The target is an AraC family transcriptional regulator from Escherichia coli.

Target sequence: MLQRMTINAILKYIEDNIESVRVDINKLVRYSGYSRRYLQLLFKKHMGKTLGEYIQLRRVTRAAVLLRLTKLSINSVSERLLYDSQQTFTREFKKHTGYTPLQYRKMVYGFFSKNNRL

Starting nanobody, numbered sequentially along the chain: EVQLVESGGGLVQPGGSLRLSCAASGRSISSYDMGWFRQAPGQEREFVALILRKGFFKDYSDSAKGRFTISRDNAKNTVYLQMNSLKPEDTGVYFCAAFRGVNAADRYWGQGTQVTVSS

Predicted starting complex, target first:
Amino acid sequence: MLQRMTINAILKYIEDNIESVRVDINKLVRYSGYSRRYLQLLFKKHMGKTLGEYIQLRRVTRAAVLLRLTKLSINSVSERLLYDSQQTFTREFKKHTGYTPLQYRKMVYGFFSKNNRL
Amino acid sequence: EVQLVESGGGLVQPGGSLRLSCAASGRSISSYDMGWFRQAPGQEREFVALILRKGFFKDYSDSAKGRFTISRDNAKNTVYLQMNSLKPEDTGVYFCAAFRGVNAADRYWGQGTQVTVSS
């Protein structure tokens, strides 16, 4: 197998590309060297979730890091992570975290206020 | 008013592992987002790991990612931090936190447990 990837290589590919291109399942299937069916089964077995669910979770996770570590606007975070719109970003972020991006940022910034130096 | 008590700290050699526990009382942790923070002498308290109240979203500092795992057990009302591949830089007091929303009045801290990584 000239291009068959390990599960760890697939995870690295997703992480390396989550901010630069829209990771989609069709491209990953071609890159991995597996059939679509086998790739989904392999991923579900190893990760406990579908490939699509995992990709969405990783995008939201990267957004949460940007919200915590930068002063980028919500729209700028959305654009950097290649969401179709800020509205789509807000909906997906809230779906996975239970907070809007703004609420999440306010929550984590509270950890750096003077009153949190307990 | 949730009360948090950390345990599981100690002295360990570099490359070793420790599992910290944060036992909660007064309220169920199912209603709280939970986190771990640490503070080395002379340093500000820093974020280590976060697990949101539904238990499927986790966030880690860059230094913790890949080595530490936060988890929760709502039935035991306890949050864990599994720490692997420990380094001297991980030395400090580790604090558990419970919070809900953005208000500072909704944040609760434990007393901390000491972790020391040295040969």

All structures and outcomes here are computed predictions, and none rests on a binding measurement.

Round 1 makes D33W in CDR1, which is predicted to diminish binding greatly. The binder's Asp33 hydrogen-bonds to target Tyr99 and rests against it, whereas the tryptophan variant finds no reliable pose. A large indole is probably a poor substitute for a short hydrogen-bond acceptor here. The starting design remains the current lead.

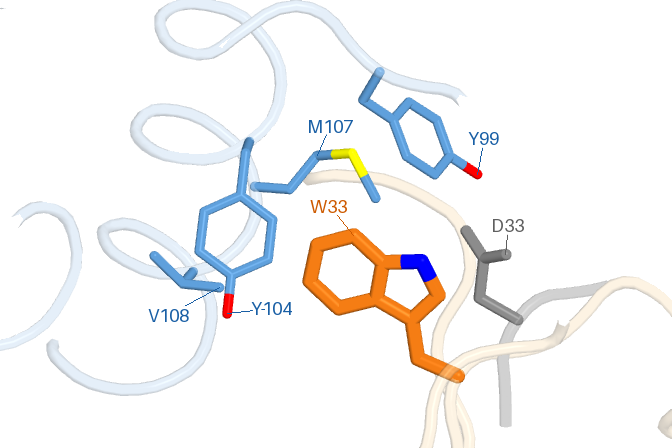
D33W near target Tyr99, Tyr104, Met107 and Val108, with the old side chain gray, the new one orange and target residues blue. Each close-up shows one of several predicted models, with close polar atoms joined by dashes; the text counts only contacts that most of the models share.

Round 2 tries R107P in CDR3, and the modelled interface deteriorates sharply. The binder's Arg107 lies against target Gly110 and Phe111 and hydrogen-bonds to the glycine's backbone. With proline, no convincing complex emerges. Proline cannot donate that bond and also constrains the loop, either of which could explain the loss.

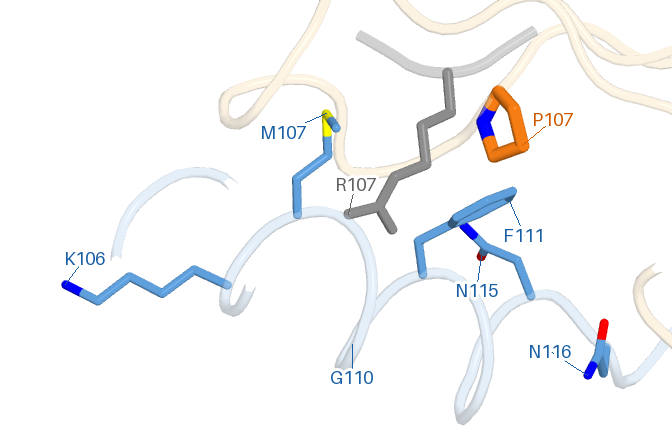
R107P with target Met107, Gly110 and Phe111.

Round 3, F57L in CDR2, leaves predicted binding about the same. The binder's Phe57 covers target Val60, Thr61, Ala64 and Thr97, and leucine reaches all but Thr97. Nearby contacts shift, and binder Asp59 loses its hydrogen bond to target Tyr104. This helical patch seems to accept either hydrophobic side chain. Phenylalanine stays.

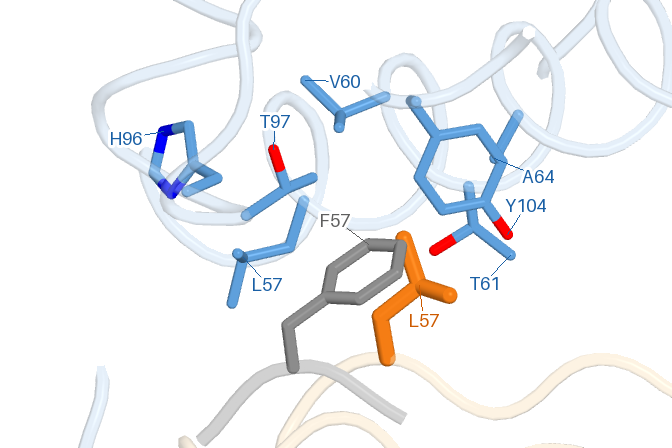
F57L with target Val60, Thr61, Ala64 and Thr97.

In round 4, the CDR3 pair G101F/R107L is far inferior by the score. The binder's Gly101 has a backbone hydrogen bond to target Tyr99, and its Arg107 bonds to the backbone of target Gly110. The variant cannot be placed with confidence. Phenylalanine may crowd the loop and leucine lacks arginine's polar tip, but their effects cannot be separated.

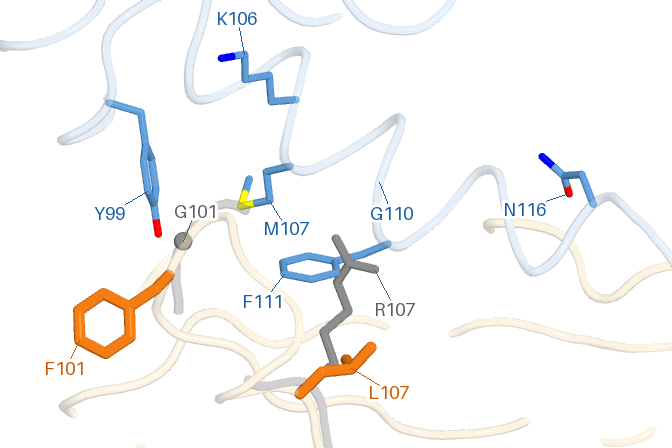
G101F/R107L with target Tyr99, Gly110 and Phe111.

Round 5 tests D33F, and predicted binding is much weaker. Phenylalanine cannot reproduce the aspartate's hydrogen bond to target Tyr99, and the pose again becomes uncertain. Aromatic rings can stack on tyrosine, but this site appears to prefer a small polar partner.

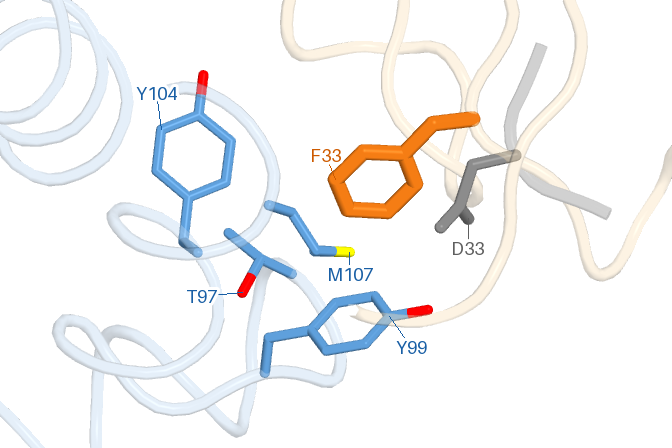
D33F with target Thr97, Tyr99, Tyr104 and Met107.

Round 6 combines L50A in CDR2 with G101V, and the variant is predicted to bind far worse. Alanine shortens a side chain that touches target Tyr104, while valine adds a branch where the binder's backbone meets target Tyr99. No dependable pose results. Lost packing, a strained loop or both could be responsible.

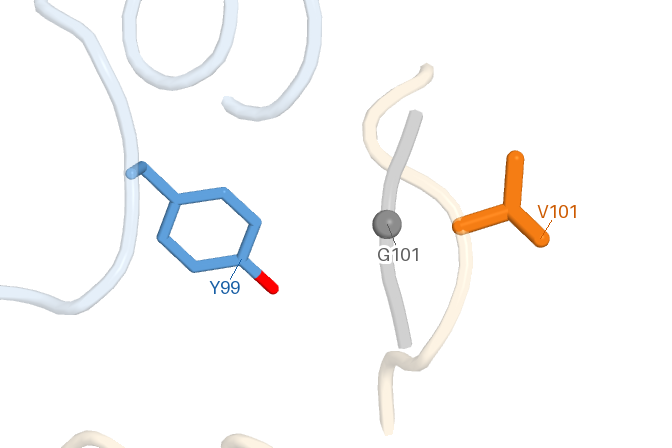
G101V near target Tyr99, with the variant laid onto the earlier design's pose.

With D33M/G101I in round 7, the modelled interface deteriorates severely. Both original residues hydrogen-bond to target Tyr99, and both replacements are larger and hydrophobic. The variant has no well-defined binding position, so neither replacement can be singled out. The starting design is still the current lead.

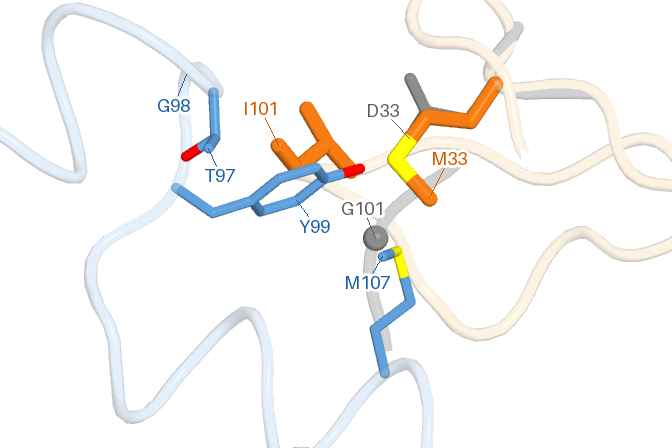
D33M/G101I near target Thr97, Gly98, Tyr99 and Met107, with the variant laid onto the earlier design's pose.

Round 8 makes F99M in CDR3, which is predicted to boost binding. Like the phenylalanine, the binder's Met99 sits against target Met107 and Phe111, and it also reaches Gly110. Binder Leu50, Leu52 and Val102 gain contacts with target Phe111, Tyr104 and Tyr99, respectively, although the backbone bond from binder Gly101 disappears. The flexible chain may let the surrounding hydrophobic surfaces settle together. This variant becomes the current lead.

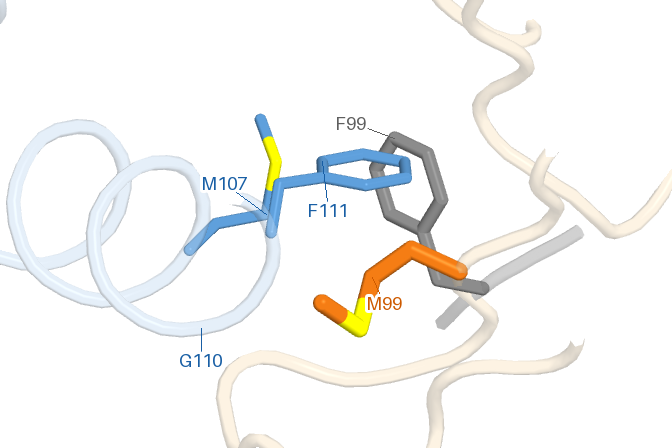
F99M with target Met107, Gly110 and Phe111.

Round 9 introduces G55N in CDR2, and predicted binding is stronger. The glycine has no lasting contact with the target, whereas asparagine hydrogen-bonds to the backbone of target Lys95 and His96. Binder Lys54 also comes to rest on target Gly98. These residues lie around the end of a helix, where exposed backbone groups plausibly suit an amide side chain. Asn55 joins Met99 in the current lead.

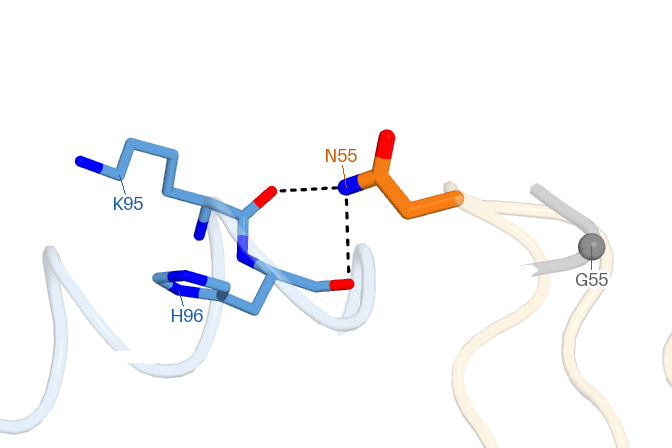
G55N with target Lys95 and His96, with the old binder laid onto the new pose.

Round 10 brings A104P/A105E into CDR3, with essentially no change by the score. Neither position engages the target steadily, before or after, which probably explains the tolerance. Elsewhere, binder Gly101 regains its backbone bond to target Tyr99, while binder Asn103 loses a hydrogen bond to target Lys106. The pair is not kept.

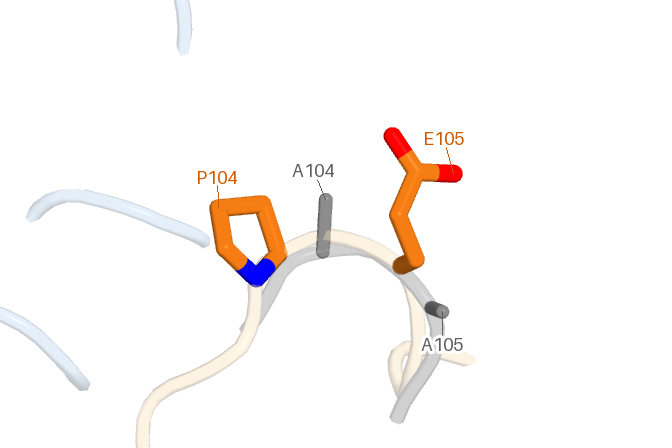
A104P/A105E, with no target residue close enough to be drawn.

In round 11, V102I in CDR3 is predicted to bind about as well as the current lead. The binder's Val102 nestles against target Tyr99, Gln103, Lys106 and Met107. Isoleucine keeps these contacts except for Tyr99, and binder Asn103 loses its bond to target Lys106. The extra carbon brings no evident benefit, so valine stays.

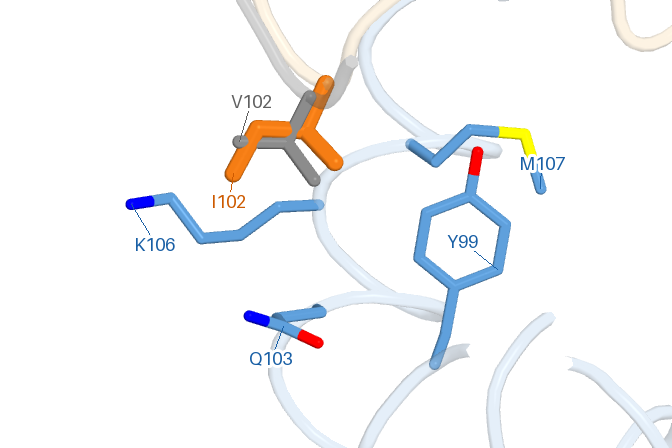
V102I with target Tyr99, Gln103, Lys106 and Met107.

Round 12 tries G101L/N103Q in CDR3, which is inferior by the score. The binder's Gly101 only grazes target Tyr99 and Met107, and leucine makes no persistent contact. The longer glutamine misses Asn103's hydrogen bond to target Lys106, and binder Val102 leaves target Tyr99. Since the Asn103 bond also vanishes in the neutral rounds 10 and 11, its loss is unlikely to be the whole explanation.

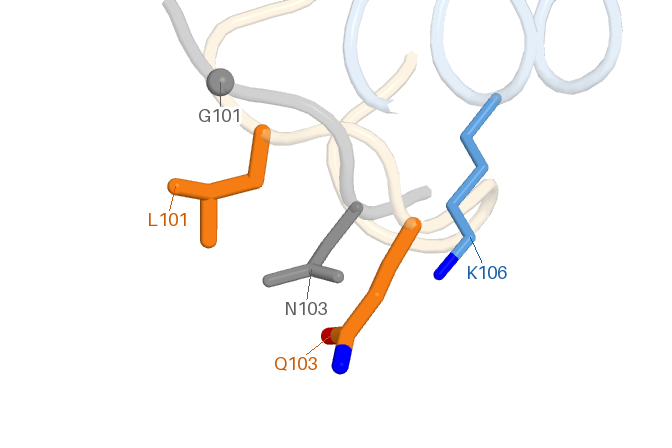
G101L/N103Q near target Lys106.

Round 13, M99V/G101I, is predicted to diminish binding substantially. The binder's Val99 still touches target Met107 and Phe111, and its Ile101 now leans on target Tyr99, while the Asn103 bond is lost. These contacts do not explain so large a drop. Valine may fill the site poorly, or isoleucine may distort the loop. The current lead is unchanged.

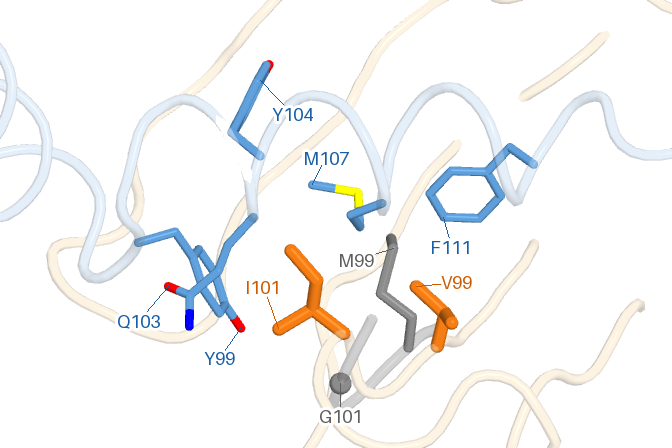
M99V/G101I with target Tyr99, Met107 and Phe111.

Round 14 pairs D33S with N55G, and predicted binding is far weaker. Serine keeps the hydrogen bond to target Tyr99 but loses the aspartate's packing and charge. Glycine gives up the bonds to the backbone of target Lys95 and His96, and binder Met99 slips off target Met107. Undoing the gain of round 9 probably contributes, so serine's own effect remains unclear.

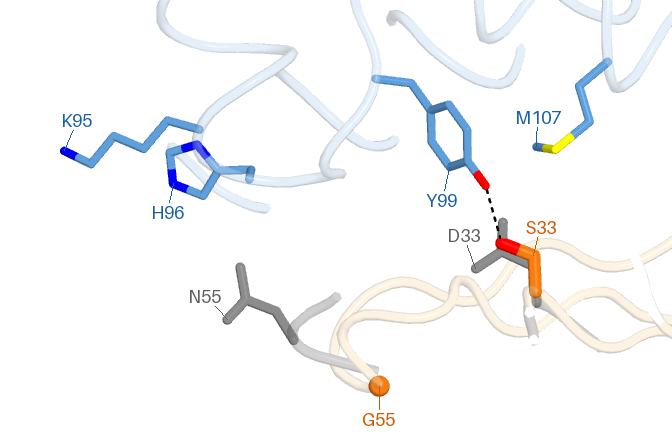
D33S/N55G with target Lys95, His96 and Tyr99.

With M99W/R100Q in round 15, the modelled interface improves. The binder's Trp99 takes over the contacts with target Met107 and Phe111. Its CDR3 neighbor Gln100 just brushes target Tyr99, where arginine had no stable contact. Binder Arg107 gains a hydrogen bond to the backbone of target Met107, while binder Leu50 leaves target Tyr104 and the Asn103 bond is lost. The broad indole may cover the hydrophobic patch better, although removing the arginine's charge could also help. Both replacements enter the current lead.

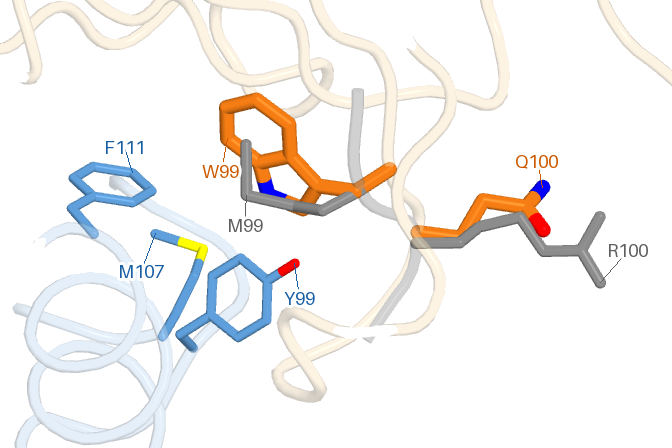
M99W/R100Q with target Tyr99, Met107 and Phe111.

Round 16 makes D33I, and the variant is predicted to bind much worse. Isoleucine touches target Met107 but abandons target Tyr99. Binder Trp99 and Val102 both lose contact with that methionine, and Val102 also leaves target Gln103. Together with the aromatic replacements, this suggests that Asp33's polar contact helps hold the neighboring loop in place. Aspartate stays.

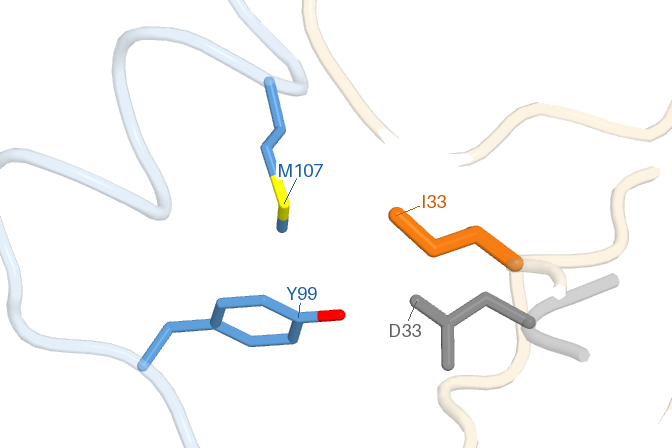
D33I with target Tyr99 and Met107.

In round 17, V102T leaves predicted binding effectively unchanged. Threonine has nearly valine's shape and keeps its contacts with target Tyr99, Gln103, Lys106 and Met107. With isoleucine also tolerated, a compact branched shape seems to matter more here than strict hydrophobicity. Valine is retained.

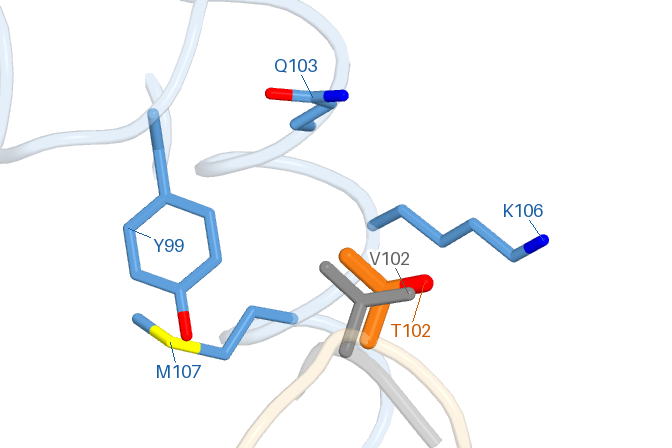
V102T with target Tyr99, Gln103, Lys106 and Met107.

The best design overall comes from round 15 and carries G55N/F99W/R100Q relative to the start. It is predicted to bind far better than the starting nanobody, and its interface is modelled with confidence.

Final sequence: EVQLVESGGGLVQPGGSLRLSCAASGRSISSYDMGWFRQAPGQEREFVALILRKNFFKDYSDSAKGRFTISRDNAKNTVYLQMNSLKPEDTGVYFCAAWQGVNAADRYWGQGTQVTVSS

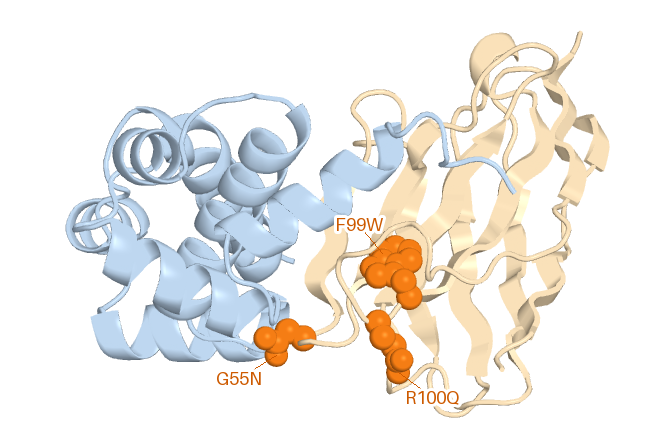
The whole final complex, with the target pale blue, the binder pale orange and the side chains that differ from the start as orange spheres.

The predictions favor a binder that combines hydrophobic cover with well-placed polar contacts. Target Tyr99 is best met by aspartate at binder position 33, and the backbone of target Lys95 and His96 by asparagine at 55. Target Met107 and Phe111 suit a sizeable hydrophobic residue at binder position 99, with methionine preferred to phenylalanine and tryptophan best when accompanied by Gln100. Binder Arg107 borders that patch and bonds to the target's backbone.

Phenylalanine or leucine at binder position 57 serves the helix bearing target Val60, Thr61 and Ala64, while valine, isoleucine or threonine works at binder position 102. Binder Asp59 forms a salt bridge with target Arg68 and a hydrogen bond to target Tyr104, though it is never varied.

The predictions argue against hydrophobic or aromatic residues at binder position 33 and proline at 107. They also favor leaving binder Gly101 alone: every variant with a side chain there fares worse, although each carries a second replacement that may share the blame.